Substitutions in a minibinder against a putative pre-16S rRNA nuclease

The target is a putative pre-16S rRNA nuclease from a Clostridiaceae bacterium.

Target sequence: MIVRYMAIDYGTVRIGVAISDPLGVVARGLETIKVKKHDPQAAVERIVELVKTYEVGTVIVGLPRRTDNKVGESETKARELAVALEARVEIPVIMQDERFTSVIANRILRDSTVKARDKRSVVDQVAAEVILRDYLEKIRRG

Starting binder sequence: SEARLRRIKRQIERLYRQGDREALERYIRNLGLSPSMKRSLLEWYYEIFRGDGDPAAYRALFQ

Here is the predicted structure of the unmutated complex.
Amino acid sequence: MIVRYMAIDYGTVRIGVAISDPLGVVARGLETIKVKKHDPQAAVERIVELVKTYEVGTVIVGLPRRTDNKVGESETKARELAVALEARVEIPVIMQDERFTSVIANRILRDSTVKARDKRSVVDQVAAEVILRDYLEKIRRG
Amino acid sequence: SEARLRRIKRQIERLYRQGDREALERYIRNLGLSPSMKRSLLEWYYEIFRGDGDPAAYRALFQ
Repeated sequence: MIVRYMAIDYGTVRIGVAISDPLGVVARGLETIKVKKHDPQAAVERIVELVKTYEVGTVIVGLPRRTDNKVGESETKARELAVALEARVEIPVIMQDERFTSVIANRILRDSTVKARDKRSVVDQVAAEVILRDYLEKIRRG
Repeated sequence: SEARLRRIKRQIERLYRQGDREALERYIRNLGLSPSMKRSLLEWYYEIFRGDGDPAAYRALFQ
């Protein structure tokens, strides 16, 4: 299947967005969306706009996981975002409950903090990019 | 063919990681893909190499 992919890194303050090329080979950070407490639907609306603009064929929502048996508020909110997206788009929305994504993201952020510390939006988008890269590598191998 | 497509994807990734924009563009132009697909790929990689992002920084992220 030839399709562009999008990944979402949910955060309570900011949401990172990454997309791939039309062949699903290279992930790139695209945008950081500010979360508005007074208008929680605004983030969903922006993501829907981006899906349409870039003709995205699959969305991956990263679930921020904890190891302590508690379901964090961020995980709950990320799931709510994914459900809201599923209701608005006609493409698959996949929830990726992935610890390896977190390990990879931490390694990349450590390596890049020397060179990319100047821009906060780049940091958020790098996290989304890692989520997407991990997914693309998995489907390429399988 | 899935094998051919997988080879194309691997080669694009390799050339991208090397940061050789001209070689990547040449490879894409010579692919047996539809003209619209090739244009979309060329526009994507042109924007990455021209845009605010640093291609060297992107190569480091894939190290």

Every structure and outcome here is a computed prediction, and none has been confirmed by experiment.

Q: Round 1 makes E13M, Y45L and L61H in the starting binder, the first baseline. Is the predicted effect beneficial, detrimental or neutral?

A: Strongly detrimental. In the baseline, E13 forms a salt bridge with target R140, Y45 rests on target D21 and V26, and L61 meets target I108. The variant cannot be placed reliably, so any of the three substitutions could be responsible.

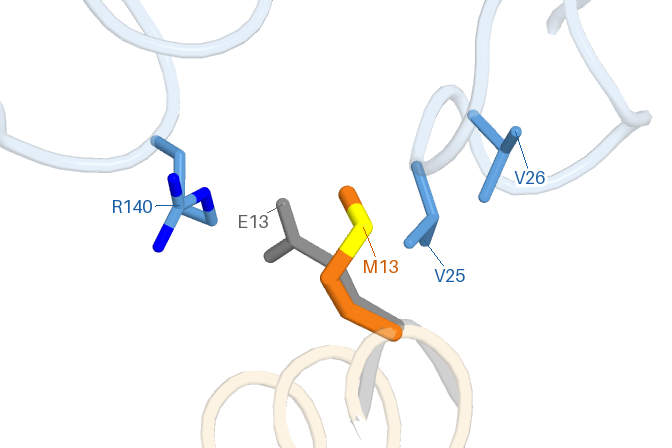
E13M is shown with target V25, V26 and R140, with the old side chain gray, the new one orange and target residues blue. Dashes in these pictures mark polar contacts in a single prediction; only those that persist from model to model count as bonds in the text.

Q: In round 2, is predicted binding lost with I12L, L41F and Y58W?

A: Yes, it declines sharply. Originally I12 touches target V25, L41 sits against the target loop at D21, P22 and L23, and Y58 meets target E129. Larger rings may crowd these sites, but no dependable model shows the new contacts.

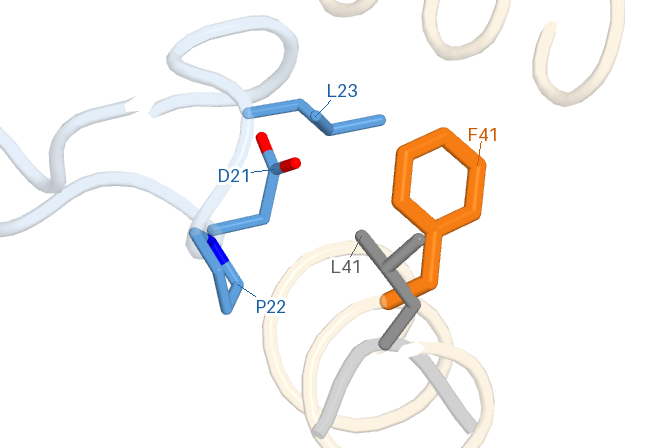
L41F is overlaid on the baseline pose beside target D21, P22 and L23.

Q: With E13Q, Y45R and I48Y in round 3, would the binder lose grip?

A: Yes, its predicted grip would loosen greatly, leaving its position uncertain. Glutamine lacks the charge that pairs E13 with target R140. In helix 3, arginine brings charge where Y45 covers hydrophobic target V26, and tyrosine adds bulk where I48 meets target R28. Any of these might hurt.

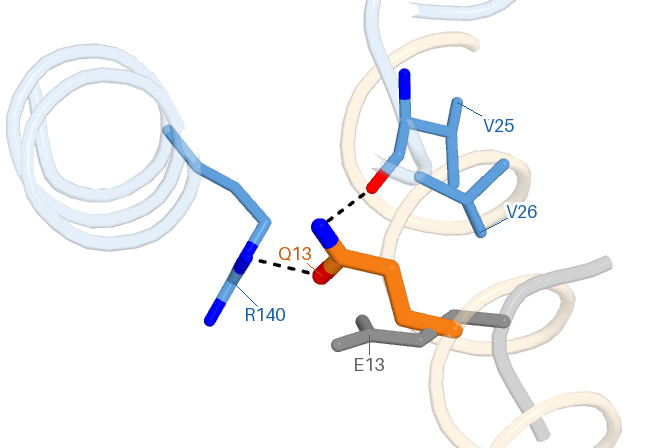
E13Q is shown with target V25, V26 and R140.

Q: Round 4 combines L41I, E47M and F62V. Is the prediction beneficial, detrimental or neutral?

A: Detrimental. E47 only grazes target R28 and F62 has no lasting contact, so suspicion falls on L41I. Isoleucine branches closer to the backbone and may fit target D21 to L23 less well, although the modelled complex is too uncertain to tell.

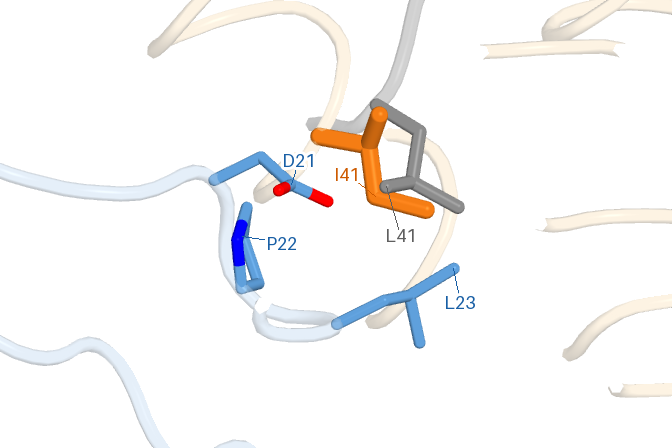
L41I is shown with target D21, P22 and L23.

Q: In round 5, is predicted binding lost with E47K alone?

A: No, it is about the same, and the baseline stays. The faint contact with target R28 disappears, while M37 picks up target M1 and W44 picks up target P22. Tolerating a charge reversal suggests that position 47 contributes little here.

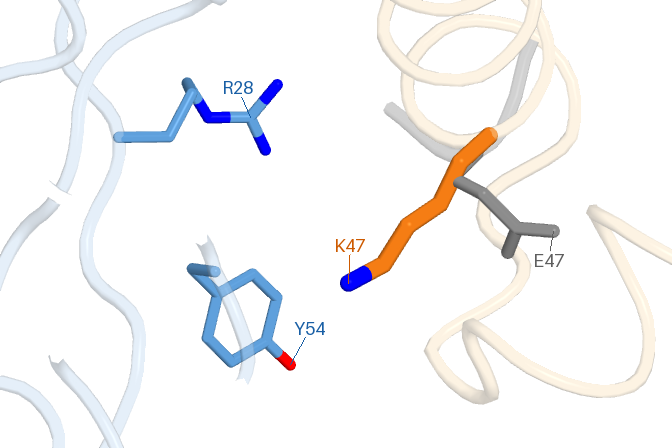
E47K is shown with target R28 and Y54.

Q: Would the round 6 variant, with K9M, L33F and Y58R, lose grip?

A: Yes, its computed grip would be far weaker, with no clear binding arrangement. K9 in helix 1 lies along target L23 and V25 and hydrogen-bonds to the L23 backbone, a bond the methionine side chain cannot donate. The changes at L33, which skims target L23, and Y58, beside target E129, may also matter.

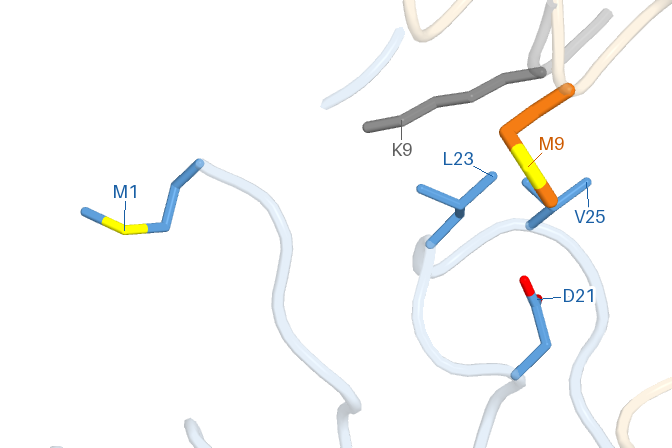
K9M is overlaid on the baseline pose beside target M1, D21, L23 and V25.

Q: Which label fits the prediction for Y16I, L41H and W44R in round 7: beneficial, detrimental or neutral?

A: Detrimental, by a wide margin. Y16 covers target V26, L41 touches target D21 to L23, and W44 spans target I19, S20, D21 and R28. The new contacts are unresolved, but hydrophobic packing probably suffers, and arginine may repel target R28.

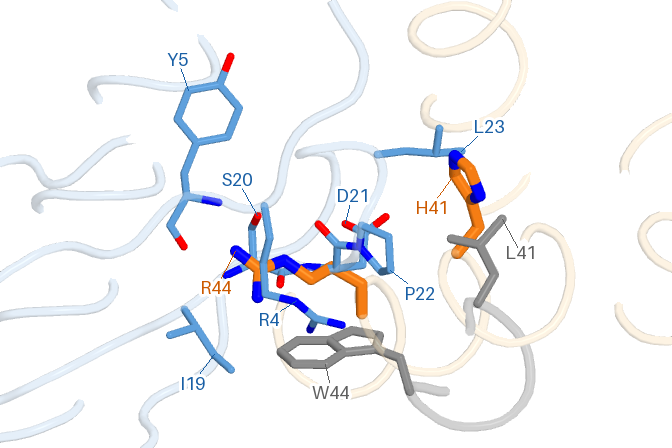
W44R and L41H are overlaid on the baseline pose beside target R4, Y5 and I19 through L23.

Q: In round 8, is predicted binding lost with L33T, Y45A and F62G?

A: Yes, it falls steeply, and no convincing complex emerges. Of the three, only Y45 has substantial contacts, and alanine removes the ring lying on target D21 and V26. Glycine could also destabilize the end of helix 4.

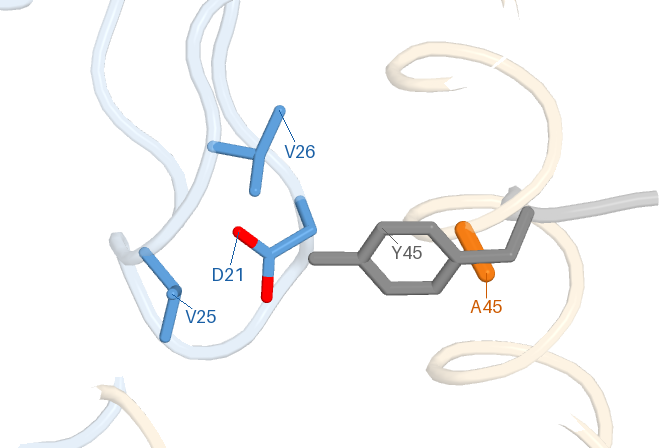
Y45A is overlaid on the baseline pose beside target D21, V25 and V26.

Q: If I8T, K9D and F62Y are made in round 9, does the binder lose grip?

A: Yes, its predicted grip loosens greatly, and its placement becomes doubtful. I8 only brushes target L23, and F62 has no regular partner. K9D is the likeliest cause, since aspartate is short and cannot donate lysine's hydrogen bond to the target L23 backbone.

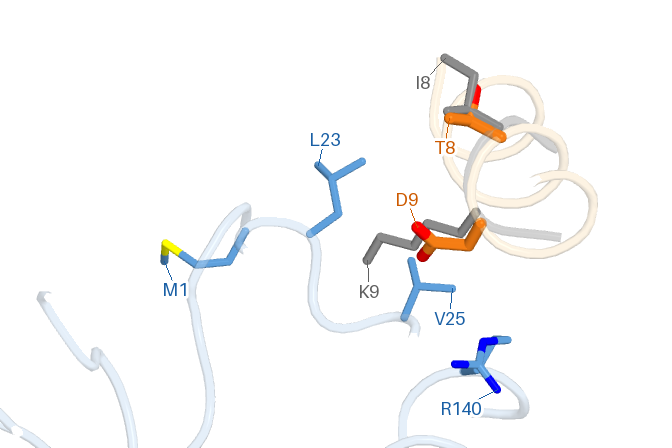
K9D and I8T are overlaid on the baseline pose beside target M1, L23, V25 and R140.

Q: Round 10 brings R6Q, Y16F and L41F. Is the computed effect beneficial, detrimental or neutral?

A: Strongly detrimental. R6 scarcely reaches target R140, and Y16F retains a ring that could cover target V26. This second setback involving L41F hints that target D21 to L23 accommodates phenylalanine poorly, though there is no trustworthy structure to check.

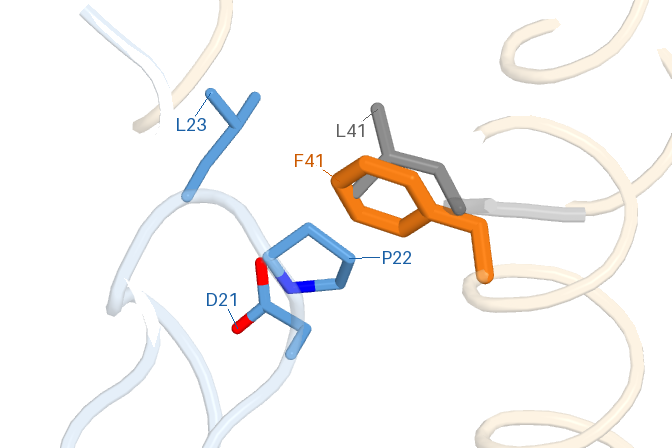
L41F is shown with target D21, P22 and L23.

Q: In round 11, is predicted binding lost with K9L, L33M and L41I?

A: Yes, it drops heavily, and the binder finds no definite position. All three original residues reach target L23, though L33 does so only faintly. Losing lysine's hydrogen bond while reshaping the nearby packing plausibly spoils the fit around this loop.

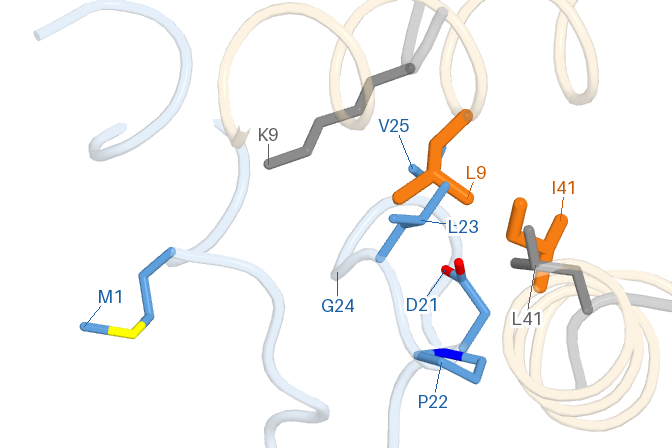
K9L and L41I are overlaid on the baseline pose beside target M1 and D21 through V25.

Q: With E47K and I48A in round 12, would the binder lose grip?

A: No, its predicted grip would tighten, and this becomes the baseline. Position 47 still grazes target R28, and A48 rests on it as I48 did. W44 gains target P22, while L41 loses target D21. Because E47K alone is neutral, I48A probably supplies the gain, by itself or with K47, perhaps by leaving target R28 more room.

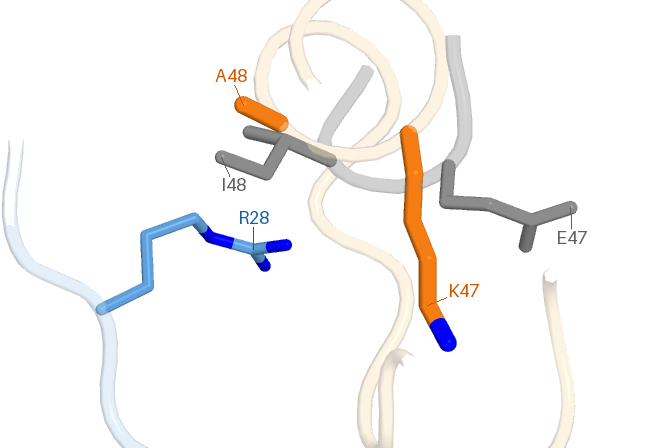
I48A and E47K are shown with target R28.

Q: Are M37V, L41I and R59L in round 13 predicted to be beneficial, detrimental or neutral?

A: Highly detrimental. M37 lies against target I2, P22 and L23, L41 shares the last two, and R59 has no consistent contact. Two beta-branched residues may weaken helix 3 or its packing, but the variant's own contacts cannot be assigned.

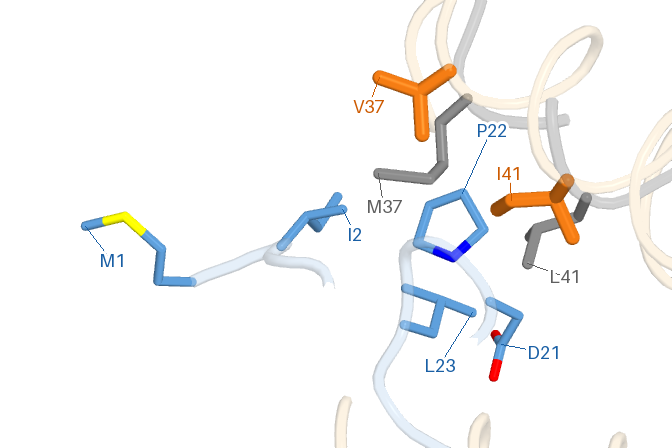
L41I and M37V are shown with target M1, I2, D21, P22 and L23.

Q: In round 14, is predicted binding lost with Y16W, S36R and W44Y?

A: No, it improves greatly, and all three join the baseline. W16 keeps the contact with target V26, and R36 forms a salt bridge with target E55 where serine had no steady partner. Y44 retains target I19, S20, D21 and R28, trades P22 for V26, and hydrogen-bonds to the backbone of I19, V26 and R28. The binder also shifts and L41 regains target D21, so no single substitution can take the credit.

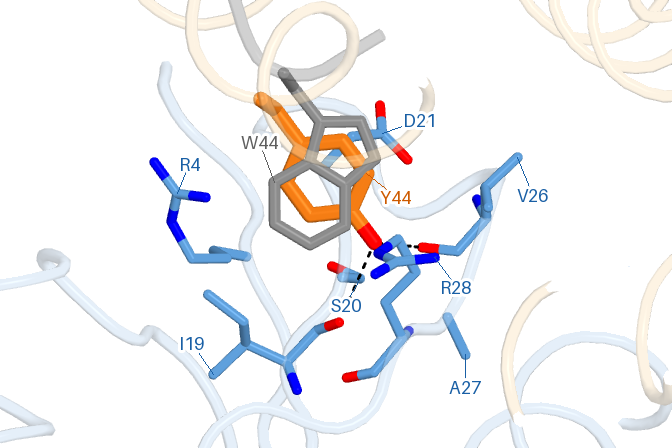
W44Y is shown with target R4, I19, S20, D21, V26, A27 and R28.

Q: Would the round 15 variant, Y44F, lose grip?

A: No, its modelled grip would tighten, and F44 is carried forward. Removing the hydroxyl ends those hydrogen bonds, yet the ring keeps its packing partners and adds target A27. K47 also settles against target R28 despite their like charges. The site seems to prefer a nonpolar ring, perhaps because the bonds do not repay the cost of taking the hydroxyl out of water.

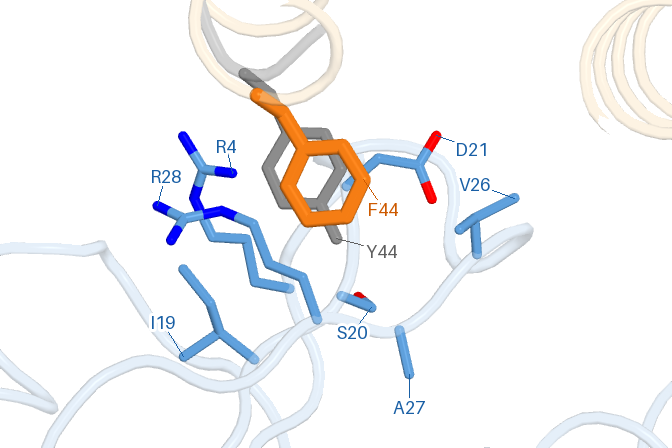
Y44F is shown with target R4, I19, S20, D21, V26, A27 and R28.

Q: Is Y58N in round 16 predicted to be beneficial, detrimental or neutral?

A: Neutral, so the baseline keeps Y58. That tyrosine now leans on target I108, whereas asparagine only skims target R28, G29 and E129. The binder shifts and its D54 is no longer close to the like-charged target E129, which may offset the lost packing.

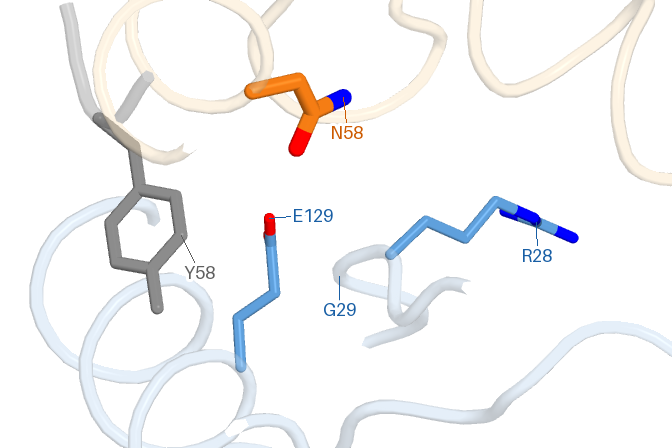
Y58N is shown with target R28, G29 and E129, with the old binder overlaid on the new pose.

Q: In round 17, is predicted binding lost with E13R, S40E and R59I?

A: No, it improves, and all three are kept. R13 still touches target V25 but gives up the salt bridge, lying against target R140 despite the shared charge. E40 retains target P22 and adds a salt bridge to target R4. I59 meets target L109 and V122, where arginine had no stable contact. As the binder shifts, Y58 and L61 leave target I108, and D54 moves away from target E129. The new contacts may outweigh those lost, but the individual effects are not separated.

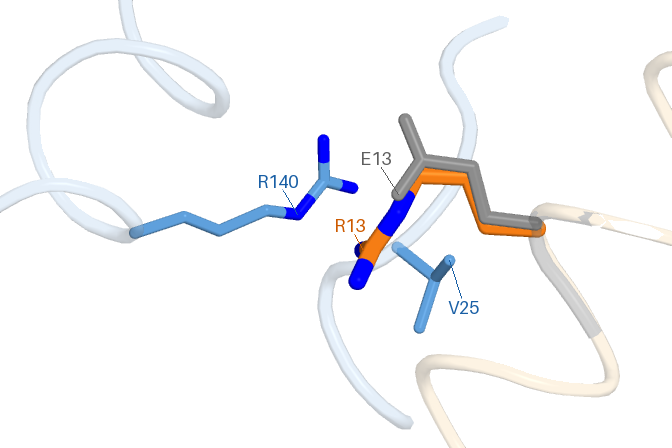
E13R is shown with target V25 and R140.

The round 17 design is the best overall and is predicted to bind far better than the start. It carries E13R, Y16W, S36R, S40E, W44F, E47K, I48A and R59I.

Final binder sequence: SEARLRRIKRQIRRLWRQGDREALERYIRNLGLSPRMKRELLEFYYKAFRGDGDPAAYIALFQ

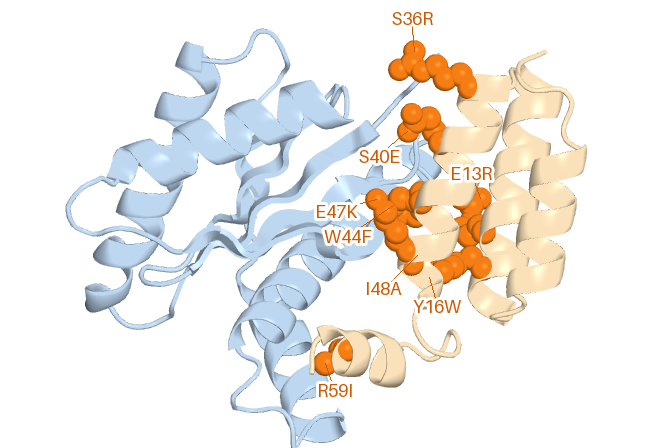
The final complex shows the target in pale blue, the binder in pale orange and side chains that differ from the start as orange spheres.

The predictions favor a binder that packs closely around target I19 to R28. On helix 3, that means phenylalanine rather than tyrosine at 44, probably a small residue at 48, and retaining M37, L41 and Y45, which in the final model hydrogen-bonds to target D21. On helix 1, K9, I12 and an aromatic residue at 16 cover target L23, V25 and V26. The favored design also pairs R36 with target E55, E40 with target R4, and hydrophobic I59 with target L109 and V122, although each arrives alongside other substitutions.

The predictions argue against disturbing binder K9, L41 or Y45. Every losing round changes at least one of them, though never alone, so they are the positions to treat most cautiously.